A binder at this site had to fit a cluster of aromatic and other nonpolar side chains on β-strands while also satisfying the polar groups around it, which are costly to strip of water unless they find new partners. The target was a sequence from Alphaproteobacteria annotated as dihydrodipicolinate reductase, possibly a single domain, and the binder was a nanobody (VHH). All structures and binding effects described here were computed, and none was measured experimentally.

Target sequence: MHLRLTAAALLFALPAFAQDLATGEAITAAISGNTVQGSMVASGAYTEFYAEDGTIKGDGYTGTWKVEGDTMCFDYGEGANCWGVRINGDQVAWIKDGAEDGTGTLVKGNPNNF

Starting nanobody: EVQLVESGGGLVQPGGSLTLSCAASGFIFRILDMAWYRQAPGKKRELVAGVDDDGITEYMDSVKGRFTISRDNAKNSVYLQMNSLRAEDTAVYYCAALVVIGPFLPKLYWGQGTLVTVSS

Predicted structure:
């Protein structure tokens, strides 16, 4: 058996995926009671506080959020839309259909006092 | 519940002018594009004019030089100035807007339509 065909060479290739989508529990732990400040590809810069009671609070607007399975869902009054989430430290990425639709930085609490 | 409400349609003679107005109401995080479409009886709905959030405009060929689209971001409104009207401009005109309610939800909204009749 060639050393190149050993699990060591294939393991290097497989462990290269360091940013799997977060579980629902990881999403809740990171998001609930905290703020994300970032940018969406389609809509630009945003800052939102995600209250523990499921309320989204932004600058002059509100909505609701929830975790369904391993997705985070957002509803601003016209139905829920859901993304997968990659979390790496304080960095989040919003993933839908294999595409990164936006990013953000986690900030503890509600520093903007929304 | 974002709503688009058109006004300004009516009956006008060929060569006349009308101004269409459309105001978006409800909570709006951002409006990206605004546009006017029209649909004549038995025809498909077609883009007449559009304007993006940077103010870049586009027009269908048959209305260039006669129609002018403009927007007022402070009022969340879009306007269509229609000059030198022709019988073939007769249609129901629809306001459309690509609206972001929160940062994750761009959605296309339509108004109810306003009838423009150009009749000699």
């Amino acid at each position: 058996m060639h050393l190149r065909l050993t699990a060591a060479a294939l393991l290097f290739a497989l462990p290269a995926f360091a940013q799997d989508l977060a579980t629902g529990e990881a999403i809740t732990a990171a998001i609930s009671g905290n703020t994300v400040q970032g940018s969406m590809v389609a809509s630009g810069a945003y800052t939102e506080f995600y209250a523990e009671d499921g309320t989204i609070k932004g600058d002059g607007y509100t909505g609701t959020w929830k975790v369904e399975g391993d997705t985070m869902c957002f509803d601003y009054g016209e139905g829920a839309n859901c993304w997968g989430v990659r979390i790496n430290g304080d960095q989040v990425a919003w993933i839908k259909d294999g595409a990164e639709d936006g990013t953000g930085t986690l900030v503890k609490g509600n520093p903007n006092n929304f | 519940e974002v709503q688009l409400v058109e006004s300004g349609g009516g009956l006008v003679q060929p060569g006349g002018s009308l101004t269409l107005s459309c105001a978006a109401s409800g909570f709006i995080f951002r409006i990206l594009d605004m546009a006017w479409y029209r649909q004549a009886p038995g025809k498909k709905r077609e883009l007449v004019a559009g304007v993006d959030d940077d103010g870049i405009t586009e027009y269908m060929d048959s209305v260039k030089g006669r129609f002018t689209i403009s927007r007022d971001n402070a009022k969340n409104s879009v306007y269509l100035q229609m000059n030198s009207l022709r019988a073939e401009d007769t249609a129901v005109y629809y306001c459309a807007a690509l609206v972001v309610i929160g940062p994750f939800l761009p959605k296309l909204y339509w108004g109810q339509g306003t009838l423009v009749t150009v009749s000699s």

Residues were numbered sequentially along each chain, not by an antibody scheme. In the starting model, the binder's CDR3 lay against the aromatic cluster and target E78, while CDR1 met target S43, Y46 and Y61. Every replacement was made in the binder, on the running best at that point.

F104I altered the CDR3 phenylalanine that sat in a pocket formed by target M40, Y46, F74, Y76, W83 and W94. The mutant came out behind the starting design in the prediction. It could not be placed reliably on the target, but a side chain branched at its β-carbon may have suited the pocket poorly.

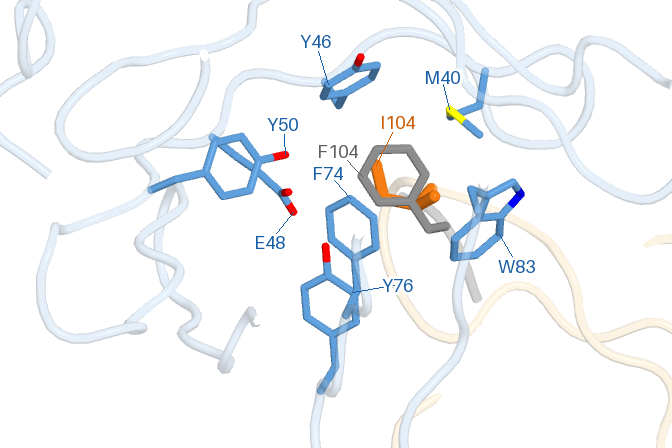
F104I near target M40, F74, Y76 and W83, with the old side chain gray, the new one orange and target residues blue. In every panel, a dashed line is a polar contact in that particular model; the text follows the consensus of the predictions, so the two can differ.

F104Y added a hydroxyl to the same ring, amid the same target methionine and aromatics. The prediction put this mutant behind as well. Its binding geometry was uncertain, though the extra length and the cost of burying a polar group were plausible liabilities.

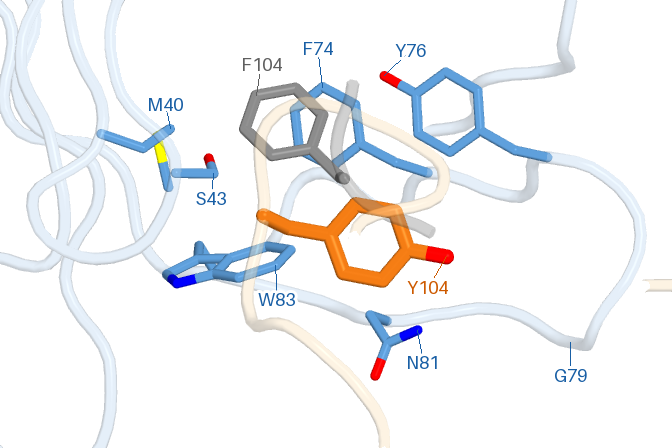
F104Y with target M40, F74, Y76 and W83.

R30Y replaced the CDR1 arginine that hydrogen-bonded to the backbone of target S43. It came out behind the running best. No dependable complex emerged, and a rigid phenol may have been unable to reach the backbone as the flexible arginine had.

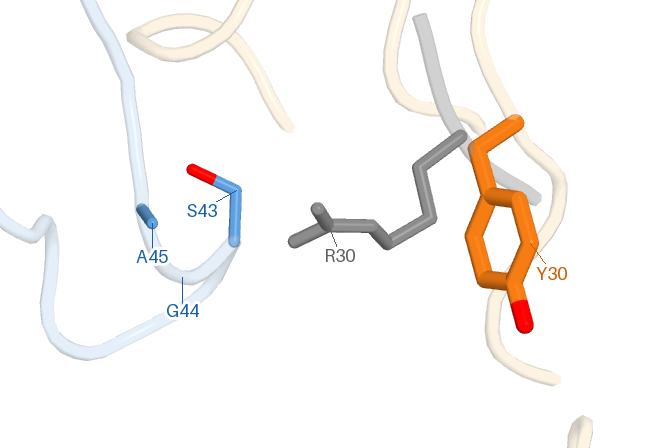
R30Y beside target S43, G44 and A45.

F27W enlarged a CDR1 ring that rested on target Y61. The mutant came out about level in the prediction and was not kept. Tryptophan retained that contact and also reached target G60, apparently to little benefit.

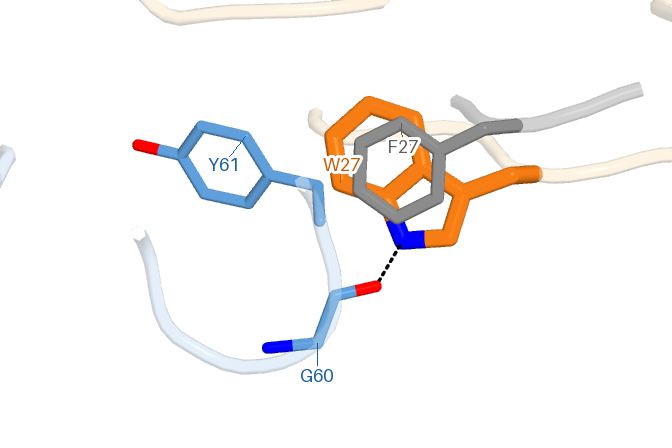
F27W beside target G60 and Y61.

R30S put a small polar residue in place of the arginine bonded to the target S43 backbone. This mutant fell behind, with no trustworthy placement. Since both a large and a small substitute had lost ground, arginine's reach or charge probably mattered.

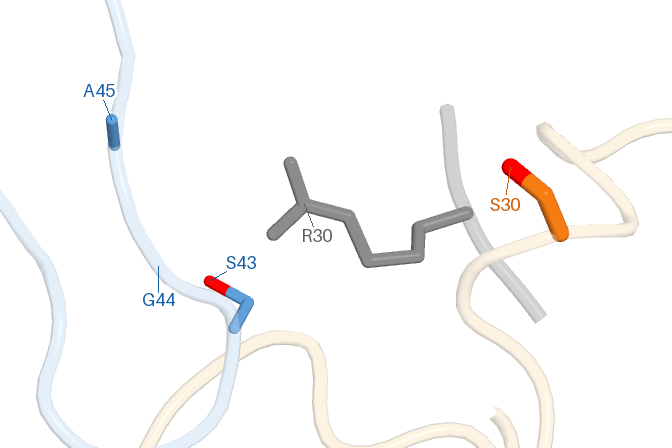
R30S overlaid on the earlier pose, near target S43, G44 and A45.

K107Y exchanged the CDR3 lysine that formed a salt bridge with target E78. In the prediction it came out behind. The new contacts could not be assigned, but a neutral ring would not be expected to replace a cation beside a carboxylate.

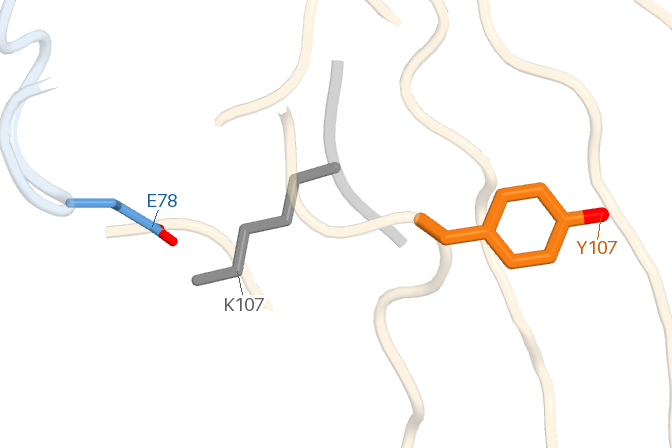
K107Y overlaid on the earlier pose, near target E78.

G102W introduced an indole at a CDR3 glycine that only grazed target Y76. The mutant trailed the running best and had no well-defined binding mode. The loop may have lacked room there, or needed a backbone conformation that glycine adopts most easily.

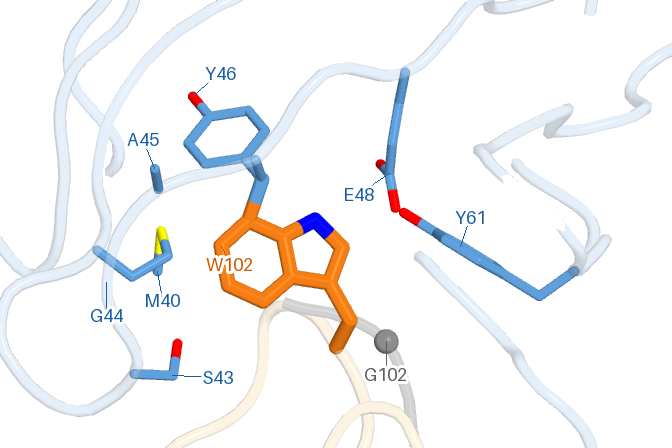
G102W with target M40, S43, Y46, E48 and Y61.

F27I/F29E/L32Y/Y109N changed CDR1 and CDR3 together. Binder F27 had touched target Y61, binder F29 had lain against target Y46 and Y61, binder L32 had brushed target A42, and binder Y109 had hydrogen-bonded to target E78. The combination came out behind, leaving the starting design in place. The modelled complex was unreliable, and no single replacement could be blamed.

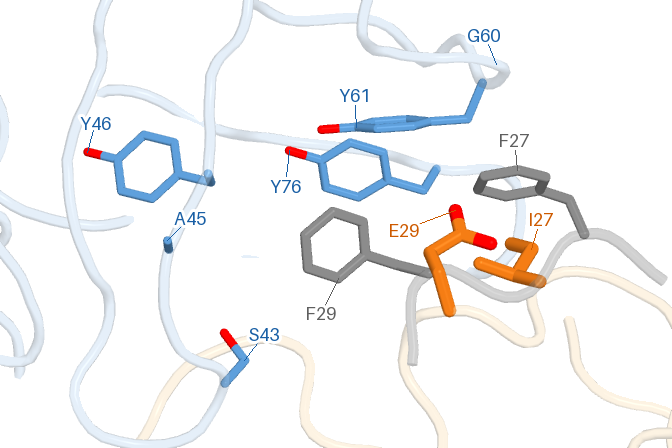
F29E and F27I overlaid on the earlier pose, near target Y46, G60 and Y61.

L105D placed a carboxylate where a CDR3 leucine had leaned on target Y76 and N81. The mutant came out ahead in the prediction and became the running best. Aspartate stayed against target Y76, while binder F29 lost its contact with target Y46. These contacts did not explain the gain, although a polar residue may have suited the pocket's rim better.

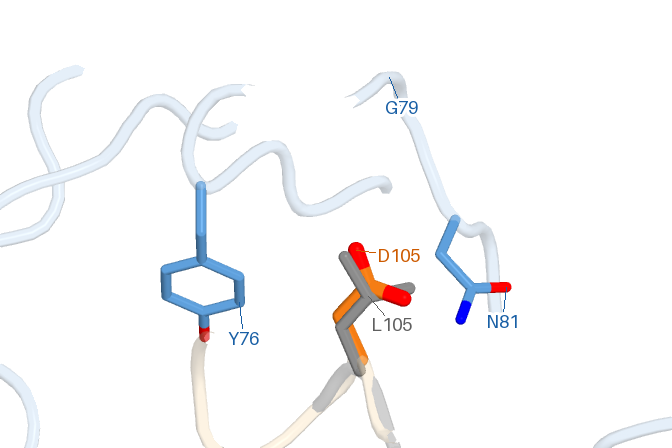
L105D near target Y76, G79 and N81, with the old binder overlaid on the new pose.

K107R kept the charge of a lysine that by then made only glancing contact with target E78. The prediction placed it ahead, and it was carried forward. Arginine lay along target E78 and hydrogen-bonded to the backbone of E78 and G79, while binder I101 left target Y76. The guanidinium group, with its spread of hydrogen-bond donors, probably engaged this target loop better than lysine or tyrosine could.

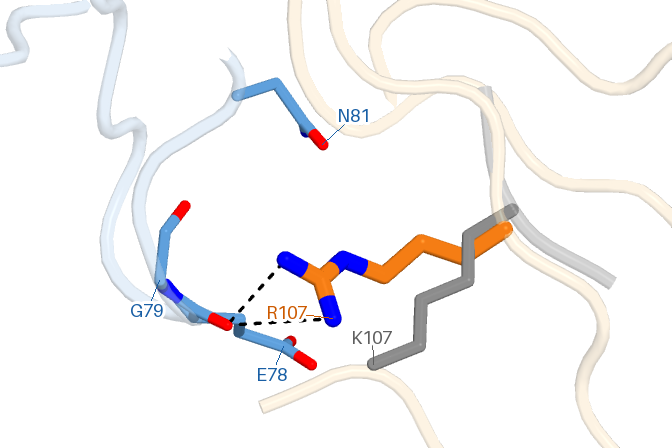
K107R with target E78, G79 and N81.

F27V/R30T/I101Y/F104V replaced residues that touched, respectively, target Y61, S43, E78 and the aromatic pocket. This mutant came out far behind and could not be positioned with confidence. Losing the arginine and putting a β-branched residue in the pocket echoed earlier setbacks, but the effects were not separable.

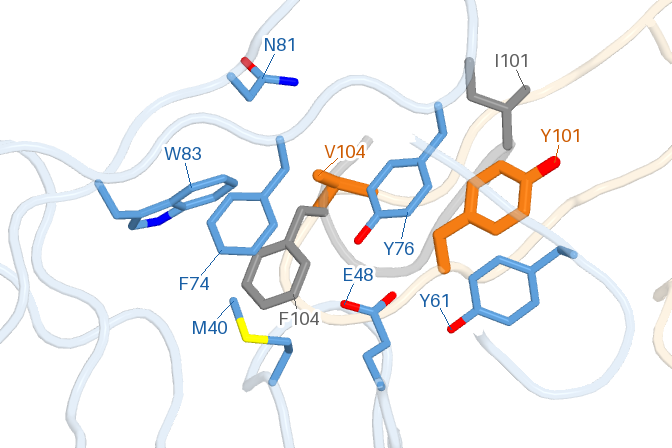
F104V and I101Y with target M40, F74, Y76 and W83.

F104I was tried again, now alongside D105 and R107 in the binder, with the phenylalanine still in its pocket. It fell far behind in the prediction. Isoleucine touched the same target residues as phenylalanine had. Elsewhere, binder F27 left target Y61, binder L32 and L98 met target R4, and binder D33 bonded to the target L5 backbone. The unchanged pocket partners did not account for the loss, which suggested that shape mattered beyond mere contact.

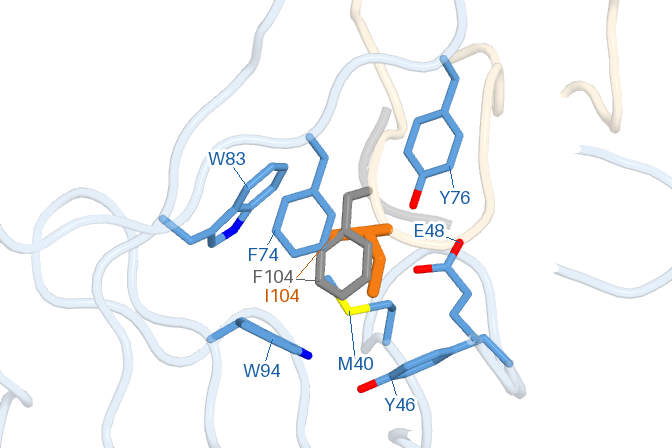
F104I with target M40, Y46, F74, Y76, W83 and W94.

P106V replaced a CDR3 proline that skimmed target A42 and S43. The mutant came out ahead and became the running best. Valine settled against target A42, although binder F27 lost its contact with target Y61 and binder D105 lost a hydrogen bond to target N81. A closer nonpolar fit to the alanine, or release of proline's backbone constraint, may have outweighed those losses.

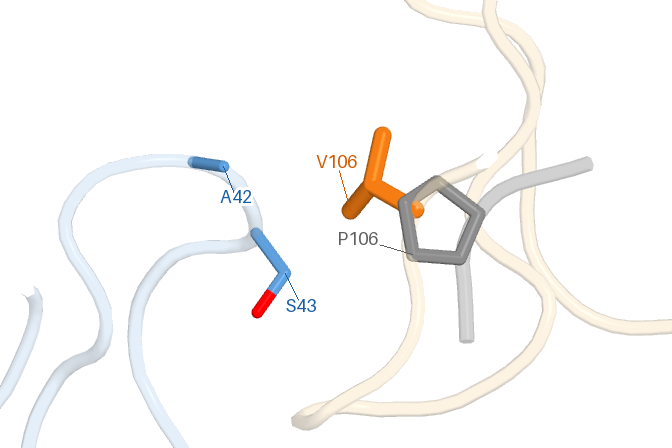
P106V beside target A42 and S43.

D105G removed the side chain lying against target Y76 and N81. The prediction put the mutant behind. Glycine scarcely reached either residue. Binder F104 traded a backbone hydrogen bond to target W83 for one to Y76, binder R107 gained a salt bridge to target E78 but lost its bond to G79, and binder V106 left target A42. The aspartate therefore seemed to help position the surrounding loop.

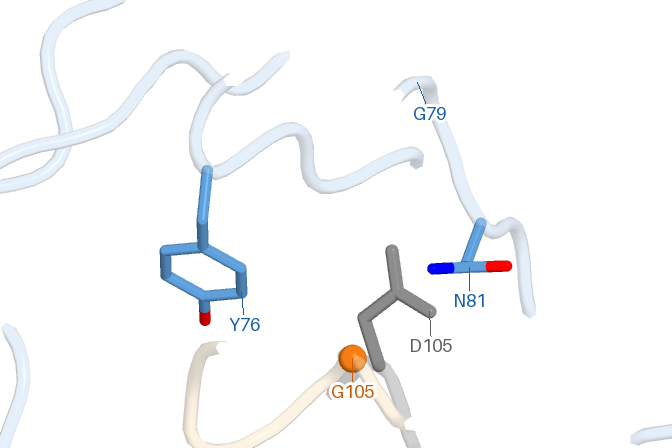
D105G with target Y76, G79 and N81.

F104Y was revisited at a stage when the phenylalanine filled the pocket, also touched target E48, and made backbone hydrogen bonds to target N81 and W83. It came out behind. Tyrosine kept most of these contacts and hydrogen-bonded to target Y50. Binder V2, F27 and R30 gained contacts, whereas binder P103 and V106 parted from target Y61 and A42, respectively. The new bond perhaps failed to repay the cost of accommodating the hydroxyl.

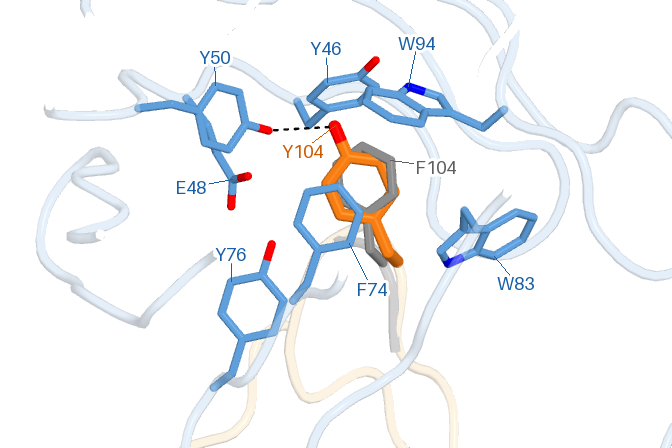
F104Y with target Y50, F74, Y76, W83 and W94.

F29R/L98Y/P103E/F104Y combined that tyrosine with other loop replacements. Binder F29 had touched target Y61, and binder L98 had no stable partner. Binder P103 had nestled among target Y46, E48, Y61 and Y76, its backbone bonded to target S43. The mutant finished far behind in the prediction, without a credible binding geometry. A carboxylate near target E48 may have compounded the tyrosine's penalty, though this was not tested alone.

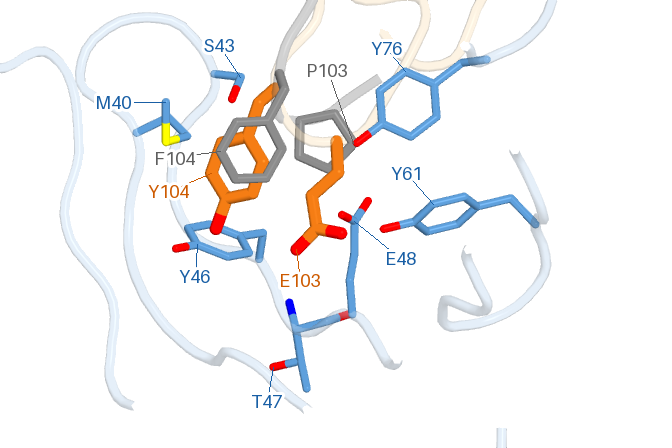
F104Y and P103E overlaid on the earlier pose, near target S43, Y46, E48, Y61 and Y76.

F29L/I101L/F104L/L108Y changed the residues on target Y61, on target E78 and in the pocket, along with a CDR3 leucine that had no lasting target contact. It came out ahead, and the whole set was carried forward. Binder L29 and L101 kept their predecessors' partners, and binder Y108 still had none. Binder L104 retained the backbone bonds and most pocket contacts, though not target Y46 or E48. Framework V2 of the binder engaged target E78, and binder D105 regained its bond to target N81. Leucine, branching farther from the backbone than isoleucine, may have fitted the pocket more easily, but no one replacement could be credited.

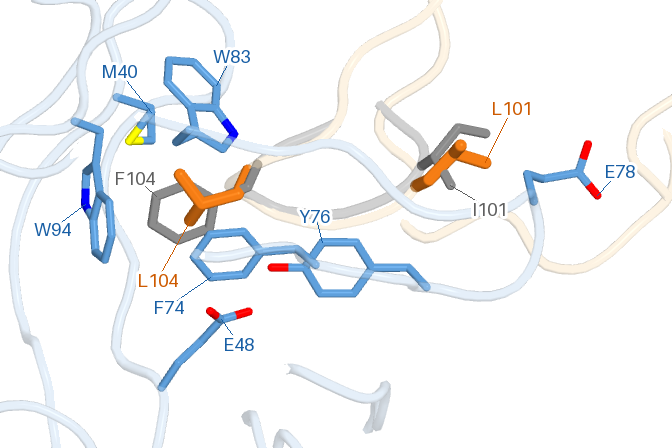
F104L and I101L with target M40, F74, Y76, E78, W83 and W94.

G102E added an acidic side chain at the glycine that lightly touched target Y76. The prediction left it far behind. Glutamate contacted target Y61 and Y76, and binder L32 and L104 gained contacts, but binder V2 came away from target E78 and binder L29 from target Y61. As with tryptophan, a side chain here may have strained the loop, and partly burying a charge could have added to the cost.

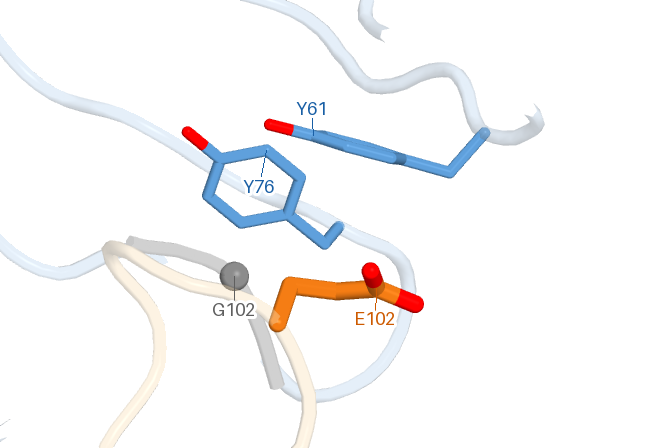
G102E beside target Y61 and Y76.

A35I/T57V/L101V/R107Y altered CDR1 and CDR2 positions with no persistent target contact, the leucine on target E78, and the arginine bonded to the backbone of target E78 and G79. The mutant came out far behind. Binder I35 and V57 stayed off the target and binder V101 still met target E78, but binder Y107 only brushed target E78 and N81. Binder L104 lost its contact with target Y76 and its bond to W83. Removal of the arginine was a likely contributor, given the earlier K107Y result.

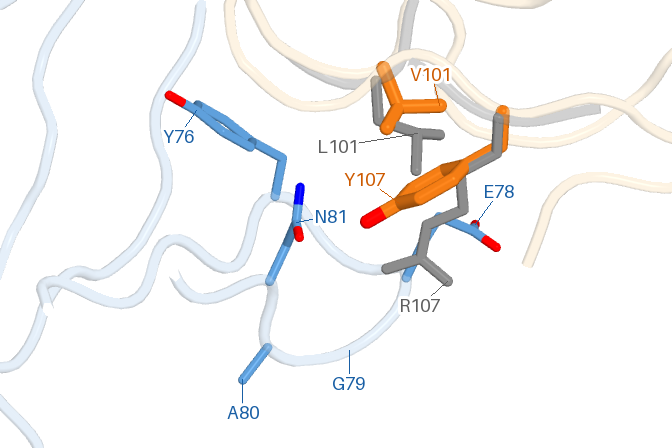
R107Y and L101V with target Y76, E78, G79 and N81.

The best design overall was F29L/I101L/F104L/L105D/P106V/K107R/L108Y. It came out far ahead of the starting nanobody in the prediction, with a confidently modelled interface.

Final nanobody: EVQLVESGGGLVQPGGSLTLSCAASGFILRILDMAWYRQAPGKKRELVAGVDDDGITEYMDSVKGRFTISRDNAKNSVYLQMNSLRAEDTAVYYCAALVVLGPLDVRYYWGQGTLVTVSS

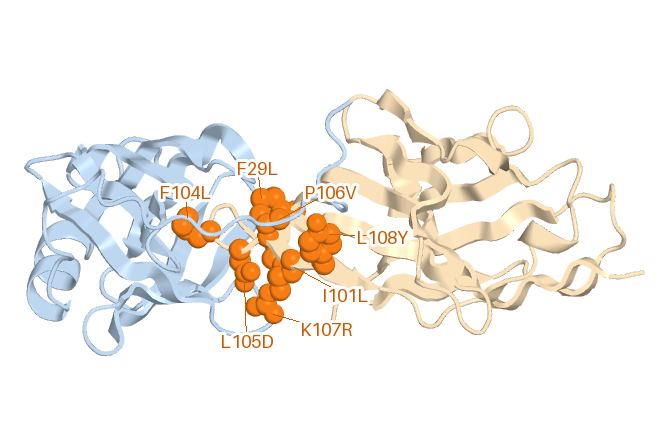
The final complex, with the target pale blue, the binder pale orange and side chains that differ from the start as orange spheres.

Taken together, the predictions favored a binder whose CDR3 placed a nonpolar side chain at position 104 among target M40, F74, Y76, W83 and W94, with backbone hydrogen bonds to target N81 and W83. Phenylalanine served, as did leucine within a combined mutant. Around this anchor they favored glycine at 102, aspartate at 105 beside target N81, valine at 106 against target A42, and arginine at 107 along target E78 and G79. Binder P103 and Y109 kept their interface roles, though neither was varied alone. In CDR1, arginine was preferred at 30 for the target S43 backbone, while leucine or phenylalanine at 29 covered target Y61.

The predictions disfavored β-branching or a phenolic hydroxyl at binder position 104, bulky or acidic residues at 102, glycine at 105, and the neutral replacements tried at 30 and 107. Additional contacts alone did not ensure better predicted binding, which appeared to depend on a well-shaped nonpolar anchor with suitable polar partners around it.